Q: The target is an archaeal Lrp/AsnC family transcriptional regulator: MMTMGSDMEQALTALYGEDQVAAVITLKVDTKEADRIATEIAKFDVVYDVYLVTGDTDIVAKARFKNYKGLKDFVLSSLAPISGIKDTKTLMVVTTYKEGGQSRAQS

The starting binder is a nanobody: QVQLQESGGGLVQPGGSLRLSCAASGRISSSDISSWFRQAPGKEREFVAVAQWSIGKAFYADSVQGRFTVSRDDAKNTVYLQMNSLKPEDTAVYYCAILEMRYINDMTVYWGQGTQVTVSS

Backbone model:
Amino acid sequence: MMTMGSDMEQALTALYGEDQVAAVITLKVDTKEADRIATEIAKFDVVYDVYLVTGDTDIVAKARFKNYKGLKDFVLSSLAPISGIKDTKTLMVVTTYKEGGQSRAQS
Amino acid sequence: QVQLQESGGGLVQPGGSLRLSCAASGRISSSDISSWFRQAPGKEREFVAVAQWSIGKAFYADSVQGRFTVSRDDAKNTVYLQMNSLKPEDTAVYYCAILEMRYINDMTVYWGQGTQVTVSS
């Protein structure tokens, strides 16, 4: 995989820089560490939902950020250091259709 | 693998217009990020425009705001850059780029080979 250049990061920052960005984050973790890790993730102010789930992943979290830089910094500086995480996949939310039981206007 | 080919460059007088095309050989999703960059002689490559069609957003460098517009034709798998009110400082090789984002830490950037735009009397 080729490293993304600084000019492409500039383009992403321009595209998302003034809008709140949201992410769905899935984490595979050591099973015996799952409760501890979920509890740690729940303490971050940017994270508004955290679940232990069945299936091919262990923890699903939902987070909101002021901008793309905030999302990137959270993944690299806040999630990455947590011991016991085996894999993290961060899905950037493109459009929110419904949240918290309420429909959202598309922007 | 997606291959990108720019076309539509050329020599134009100040105040003139050109439309650049970026034809993709593979599928481009509406959630992929389309962008244009340019590089003038002796300068670093700089951002010109970026769009994500699925969210209906486009942003432009300050130097081209109001003069350049990105668009696309889904049927032709082609992205366009309409350049109006061209100035000598717009002279550069223009590059199309497509960012395929699977996850935040799993992105692929495809680059075109560039097309020359020269704005001169």

Where do they meet?

A: The nanobody's framework and CDR loops cover a target helix bearing Met8, Ala11, Leu12, Ala14, Leu15 and Tyr16, while CDR3 also reaches the target's Lys89 to Met92 strand and helical Leu71. Binder Arg45 and Lys57 form salt bridges with target Asp7 and Asp19, respectively.

All structures and outcomes here are computed, not measured. Numbering is sequential along each chain, with no antibody scheme. Each step makes substitutions in the incumbent, the best binder so far.

Q: What does Ser54His/Leu99Val do to predicted affinity?

A: Nothing meaningful, so the incumbent stays. In CDR2, Ser54 only grazes target Val94 and Thr95, whereas histidine rests on the first and hydrogen-bonds to the second. In CDR3, the shorter Val99 keeps target Met8 but loses Leu12. Gain and loss may cancel.

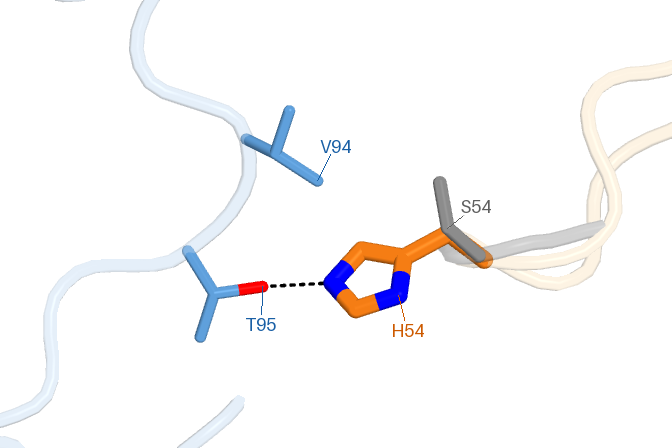
Ser54His beside target Val94 and Thr95, with the old side chain gray, the new orange and target residues blue. Dashes in these pictures mark polar contacts in a single prediction; the text follows the consensus of the predictions, so the two can differ.

Q: Is Val50Leu/Phe59Leu something I'd regret ordering?

A: Probably; predicted binding worsens, and no reliable pose emerges. In CDR2, Val50 covers target Ala11 and Leu15, and Phe59 covers Ala14 and Leu15. Both replacements remain hydrophobic, so shape may be the problem.

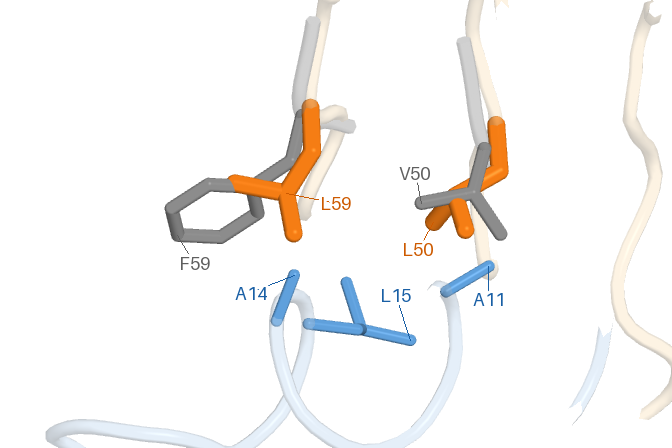
Val50Leu/Phe59Leu with target Ala11, Ala14 and Leu15.

Q: Predict the consequence of Phe59Tyr/Leu99Tyr/Met107Trp for target engagement.

A: Probably no change, and the incumbent remains. Tyr59 loses target Leu15 and Tyr99 loses Leu12, while CDR3's Trp107 trades target Met4 for Met8 and Leu12. The added bulk seems merely to redistribute contacts.

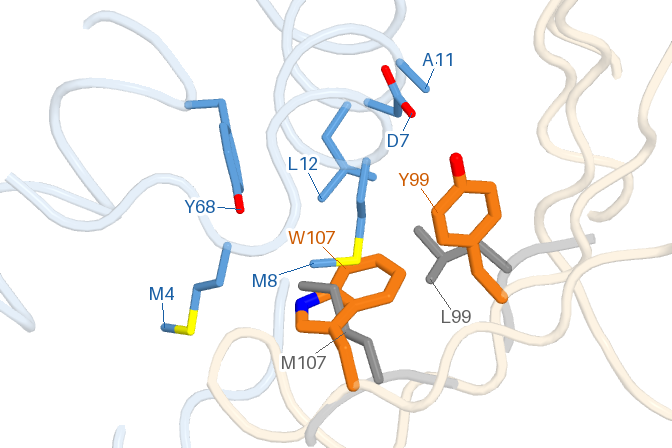
Met107Trp and Leu99Tyr with target Met4, Met8 and Leu12.

Q: Is Ile33Asp/Tyr103Asn a downgrade from the incumbent?

A: Yes, a predicted downgrade, with no dependable pose. CDR1's Ile33 lies against target Leu15 and Tyr16, and CDR3's Tyr103 against Lys89 and Leu91. Small polar replacements probably cover these surfaces poorly, and burying aspartate is costly.

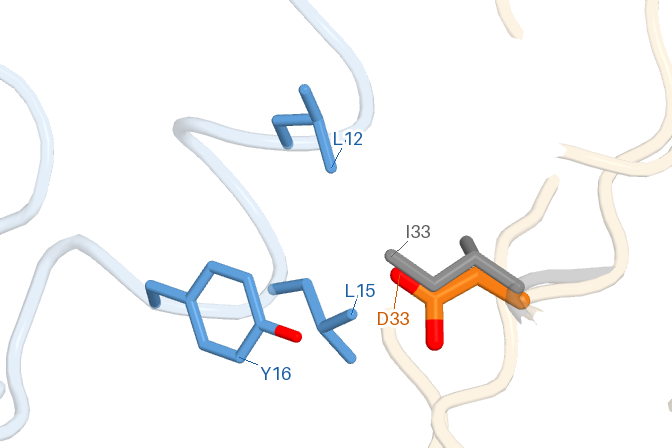
Ile33Asp laid onto the incumbent's pose, near target Leu12, Leu15 and Tyr16.

Q: Does Lys57Asn/Met101Glu sacrifice binding strength?

A: Yes, predicted strength falls, and the pose becomes uncertain. Neutral asparagine cannot reproduce CDR2's salt bridge to target Asp19, and glutamate brings charge where CDR3's Met101 touches target Met92. Either could be responsible.

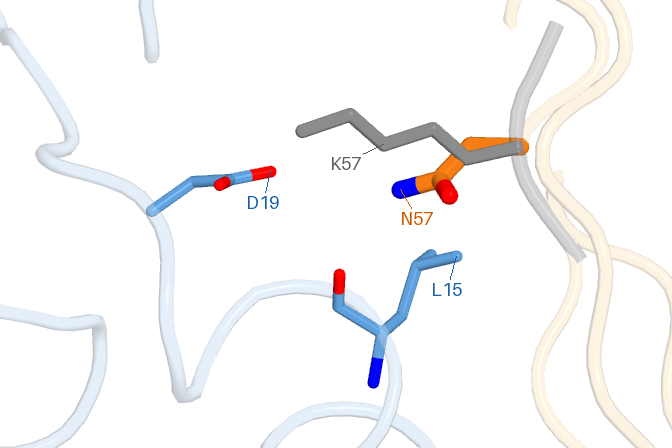
Lys57Asn laid onto the incumbent's pose, near target Leu15 and Asp19.

Q: What does Leu99His/Tyr103Phe/Asp106Glu do to affinity?

A: It lowers predicted affinity, leaving no trustworthy pose. Histidine brings polarity to leucine's place against target Met8 and Leu12, and phenylalanine removes a hydroxyl near the target strand. CDR3's Asp106 has no stable contact to lose. The effects cannot be separated.

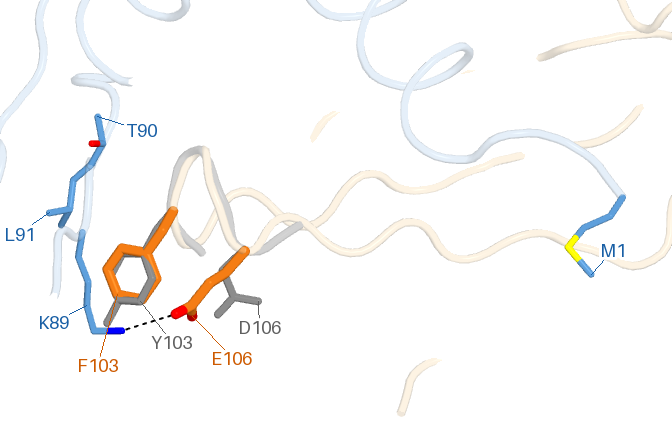
Tyr103Phe and Asp106Glu with target Met1, Lys89, Thr90 and Leu91.

Q: Would I regret ordering Ser35Gly/Met101Phe?

A: Probably; modelled binding declines, and placement is unclear. Ser35 in CDR1 only brushes target Met8, but glycine may loosen the nanobody locally. A rigid ring might also fit against target Met92 less easily than flexible methionine.

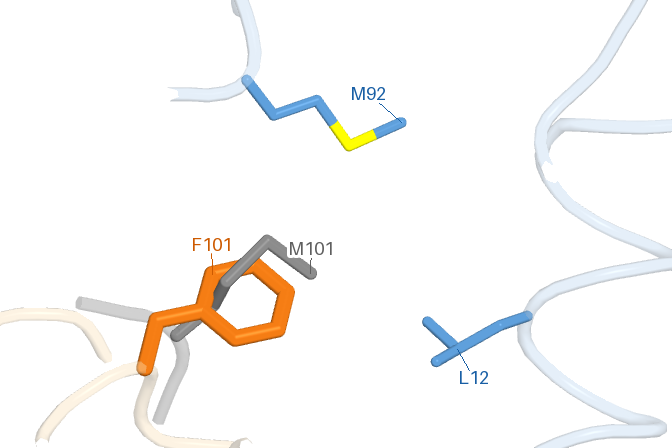
Met101Phe laid onto the incumbent's pose, near target Leu12 and Met92.

Q: What do you predict for engagement with Ser35Asp/Val50Tyr?

A: Probably weaker engagement, with no settled pose. Aspartate puts charge near target Met8, while tyrosine may be too large for valine's space against target Ala11 and Leu15.

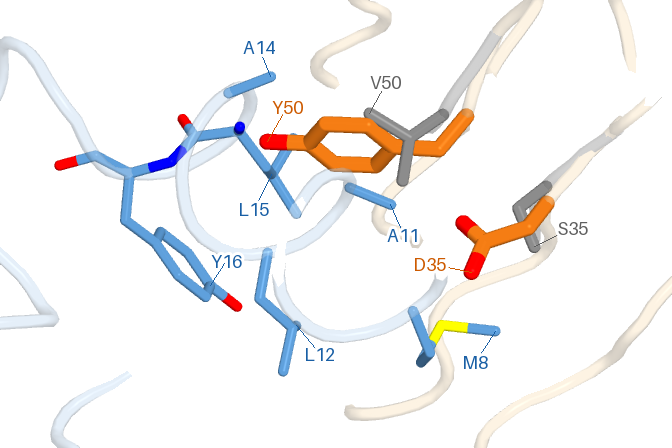
Val50Tyr/Ser35Asp laid onto the incumbent's pose, near target Met8, Ala11 and Leu15.

Q: Should Ser54Arg/Met101Gln count as a downgrade?

A: Yes, the prediction is worse and gives no convincing pose. Arginine adds bulk and charge near target Val94 and Thr95. Glutamine approximates methionine's length, but its polar amide may suit target Met92 poorly.

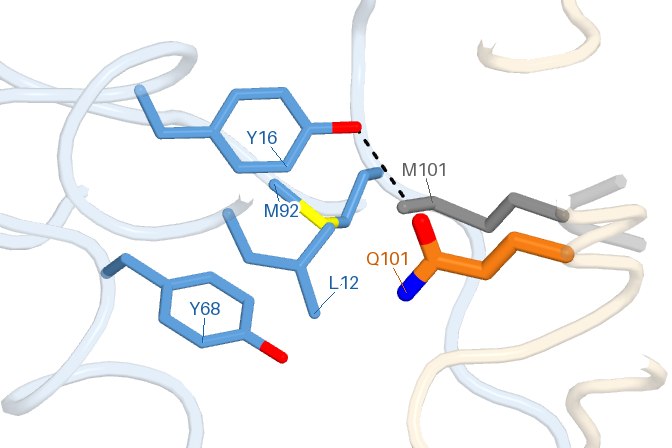
Met101Gln with target Leu12, Tyr16, Tyr68 and Met92.

Q: Does Val50Glu/Phe59Thr give up binding strength?

A: Yes, expected strength drops, and the binder cannot be placed reliably. Glutamate would face nonpolar target Ala11 and Leu15 without a charge partner, and threonine offers Ala14 and Leu15 less hydrophobic surface than phenylalanine.

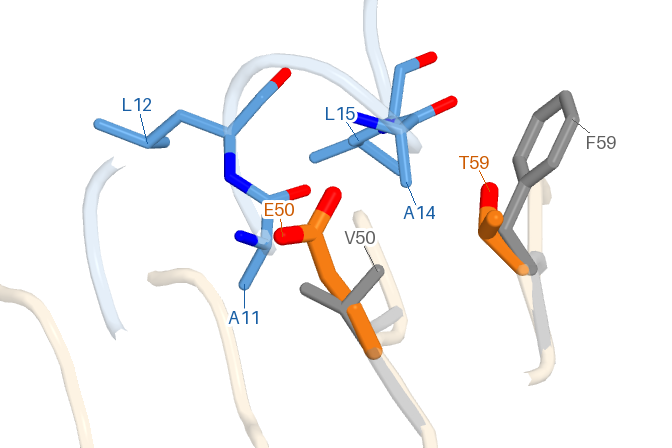
Val50Glu/Phe59Thr laid onto the incumbent's pose, near target Ala11, Ala14 and Leu15.

Q: How does Leu99Asn/Tyr103Lys affect affinity?

A: Predicted affinity goes down, and the pose is unresolved. Asparagine resembles leucine in size but is a poor chemical match for target Met8 and Leu12. Lysine replaces a ring beside target Lys89, possibly adding repulsion.

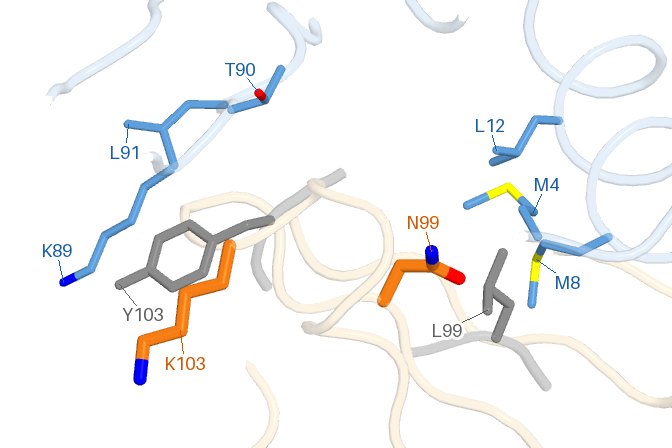
Tyr103Lys/Leu99Asn with target Met8, Leu12, Lys89 and Leu91.

Q: Is Phe59Pro/Ile104Leu/Val109Ala an order I'd regret?

A: No, it improves predicted binding and becomes the incumbent. Compact Pro59 still touches target Ala14 and Leu15. In CDR3, Leu104 trades target Met92 for Tyr68, keeping Leu71 and the backbone hydrogen bond to Thr90, while Ala109 loses steady contact with target Met8. Leucine's different branching may fit better, but no substitution is tested alone.

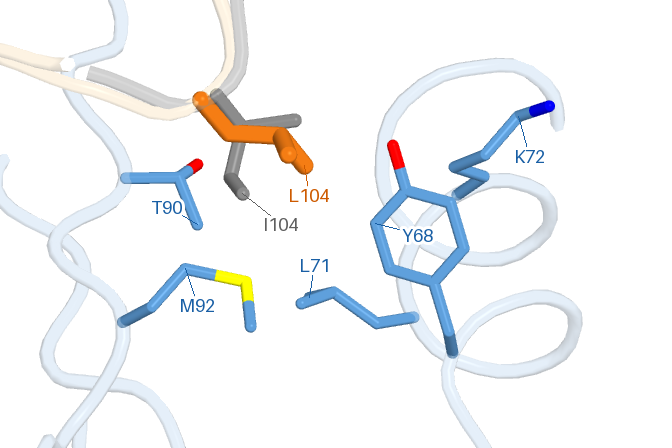
Ile104Leu with target Tyr68, Leu71, Lys72, Thr90 and Met92.

Q: Predict how Ser31Thr/Met101Ile affects engagement.

A: Probably much stronger engagement, and both are carried forward. CDR1's Thr31 reaches target Val94, where serine has no lasting contact. Met101 only skims target Leu12, Tyr16 and Met92 in the outgoing incumbent, whereas Ile101 sits against Met92. Binder Leu104 also gains target Lys72. The branched side chains may hold their loops more firmly.

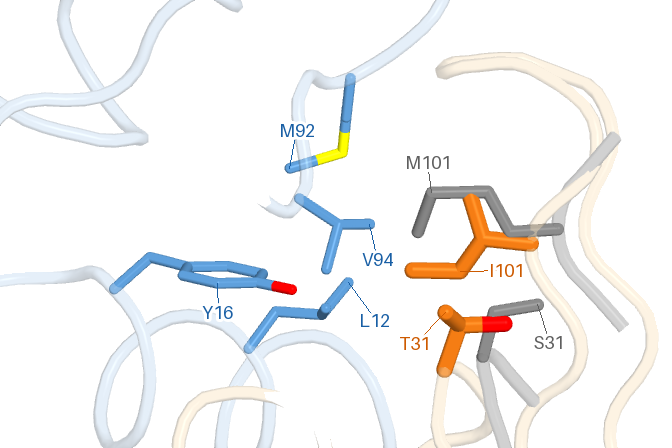
Met101Ile/Ser31Thr with target Leu12, Tyr16, Met92 and Val94.

Q: Would Glu100Lys/Arg102Lys be a downgrade from the incumbent?

A: No, a predicted upgrade, and it takes over. In CDR3, position 100 has no steady target contact before or after, and either residue at 102 just grazes target Leu91. The contacts do not explain the gain.

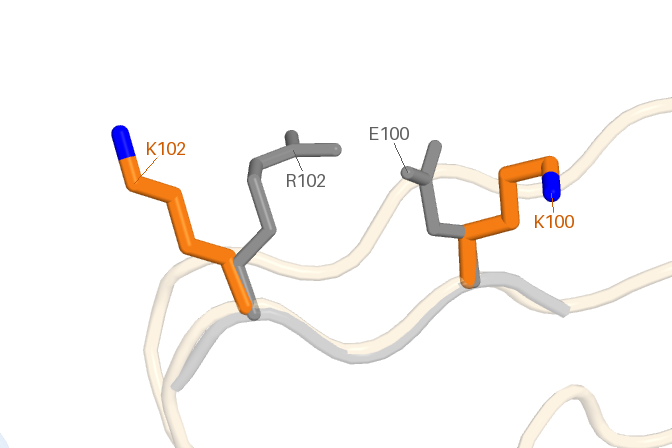
Arg102Lys/Glu100Lys, with no target residue close enough to draw.

Q: Does Leu99Phe/Tyr103Phe sacrifice strength?

A: Yes, computed strength falls. Phe99 keeps target Met8 but exchanges Leu12 for Asp7 and Ala11, and Phe103 loses target Thr90. Binder Ile101 and Leu104 lose target Met92 and Lys72, respectively, suggesting that CDR3 shifts.

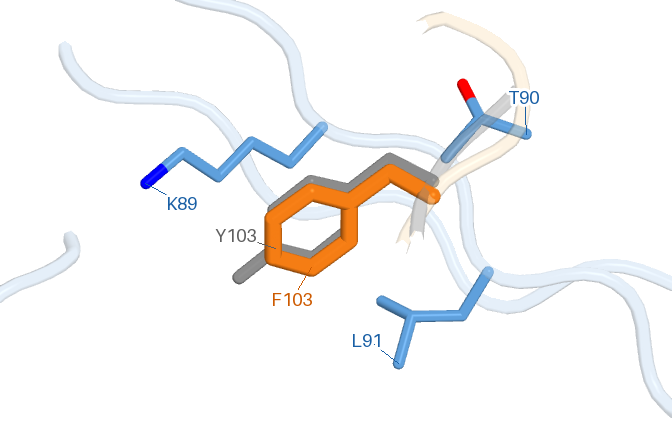
Tyr103Phe with target Lys89, Thr90 and Leu91.

Q: What does Val50Ile/Gln52Asp/Pro59Val do to affinity?

A: It lowers predicted affinity sharply. Ile50 adds target Leu12, and Val59 keeps proline's partners. CDR2's Asp52 retains the hydrogen bond to target Tyr16 but loses Leu15. Binder Phe47 and Ile55 lose target Ala14 and Val94, respectively. Charge beside the hydrophobic helix, or crowding at 50, could be responsible.

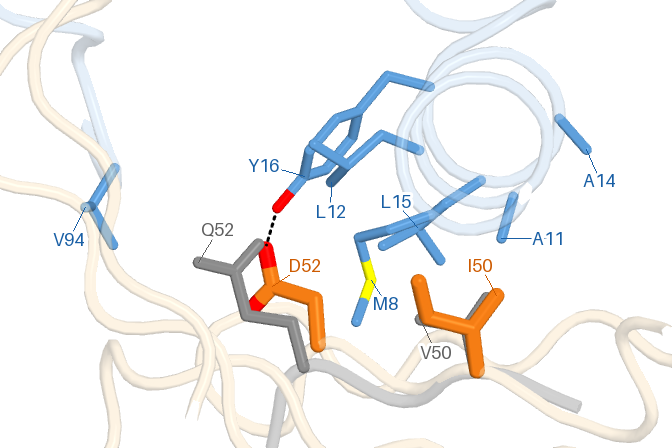
Val50Ile and Gln52Asp with target Ala11, Leu12, Leu15 and Tyr16.

Q: Might I regret ordering Lys57Tyr/Ile101Met?

A: Probably; predicted binding weakens. Tyr57 touches target Leu15 but gives up the Asp19 salt bridge. Met101 still meets target Met92, while binder Leu104 loses target Lys72 and Val75. Either the missing charge pair or looser CDR3 packing may matter.

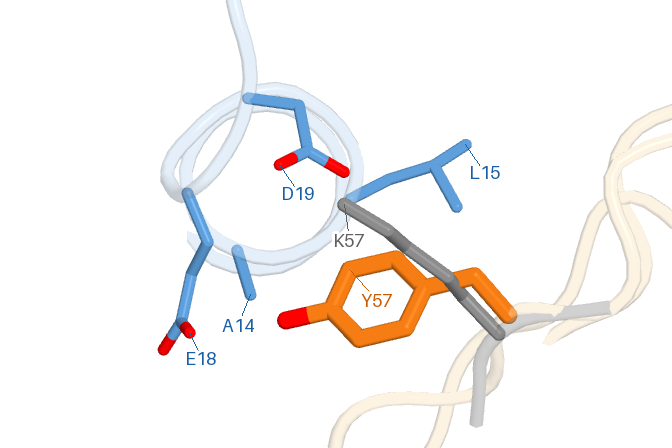
Lys57Tyr with target Ala14, Leu15, Glu18 and Asp19.

Q: Predict the consequence of Ile55Thr/Ala109Tyr for engagement.

A: Probably no change, so neither is kept. CDR2's Thr55 retains target Val94 but loses Leu15 and Tyr16. Ala109 touches target Met8 in this incumbent, and tyrosine adds Asp7, perhaps offsetting that loss.

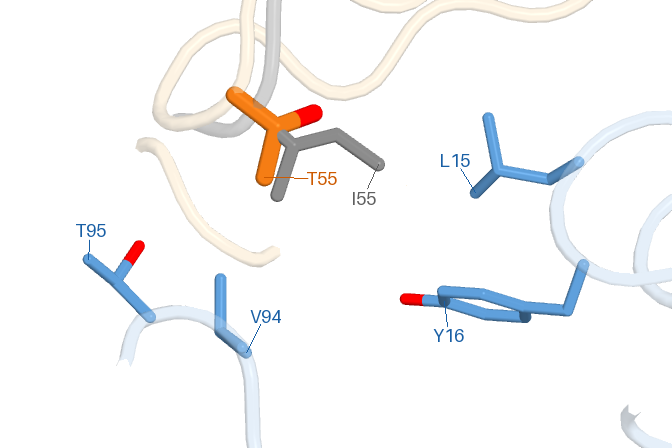
Ile55Thr with target Leu15, Tyr16, Val94 and Thr95.

Q: Which design comes out best overall?

A: The one carrying Ser31Thr/Phe59Pro/Glu100Lys/Met101Ile/Arg102Lys/Ile104Leu/Val109Ala. It is predicted to bind far better than the start, with moderate confidence in its interface.

Its sequence is: QVQLQESGGGLVQPGGSLRLSCAASGRISSTDISSWFRQAPGKEREFVAVAQWSIGKAPYADSVQGRFTVSRDDAKNTVYLQMNSLKPEDTAVYYCAILKIKYLNDMTAYWGQGTQVTVSS

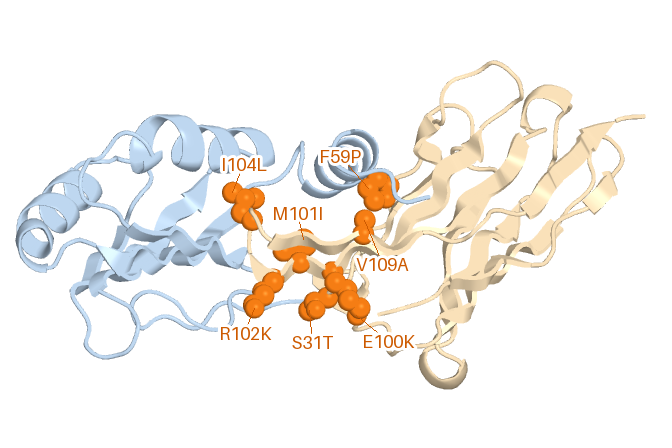
The final complex, with the target pale blue, the binder pale orange and side chains that differ from the start as orange spheres.

Q: What does this target want from a binder?

A: The predictions favor closely fitted hydrophobic side chains over the target's Met8 to Tyr16 helix, from binder Ile33, Phe37, Phe47, Val50, Pro59 and Leu99. Polar contacts accompany them: binder Gln52 to target Tyr16, Arg45 to Asp7, and Lys57 to Asp19.

Around the target strand, they favor binder Tyr103 along Lys89 to Leu91, branched Ile101 against Met92, and Thr31 against nearby Val94. Binder Leu104 pairs its backbone with target Thr90 while its side chain reaches the helix bearing Tyr68, Leu71, Lys72 and Val75. Lysines at binder 100 and 102 are favored together, for unclear reasons.

The predictions argue against polar or charged residues at binder 33, 50, 99 and 101, enlarging Val50, and replacing Lys57 or Tyr103, though Tyr99 is tolerated in one combination. Positions 55, 107 and 109 appear more forgiving. Because every substitution comes with others, these preferences are inferences from combinations.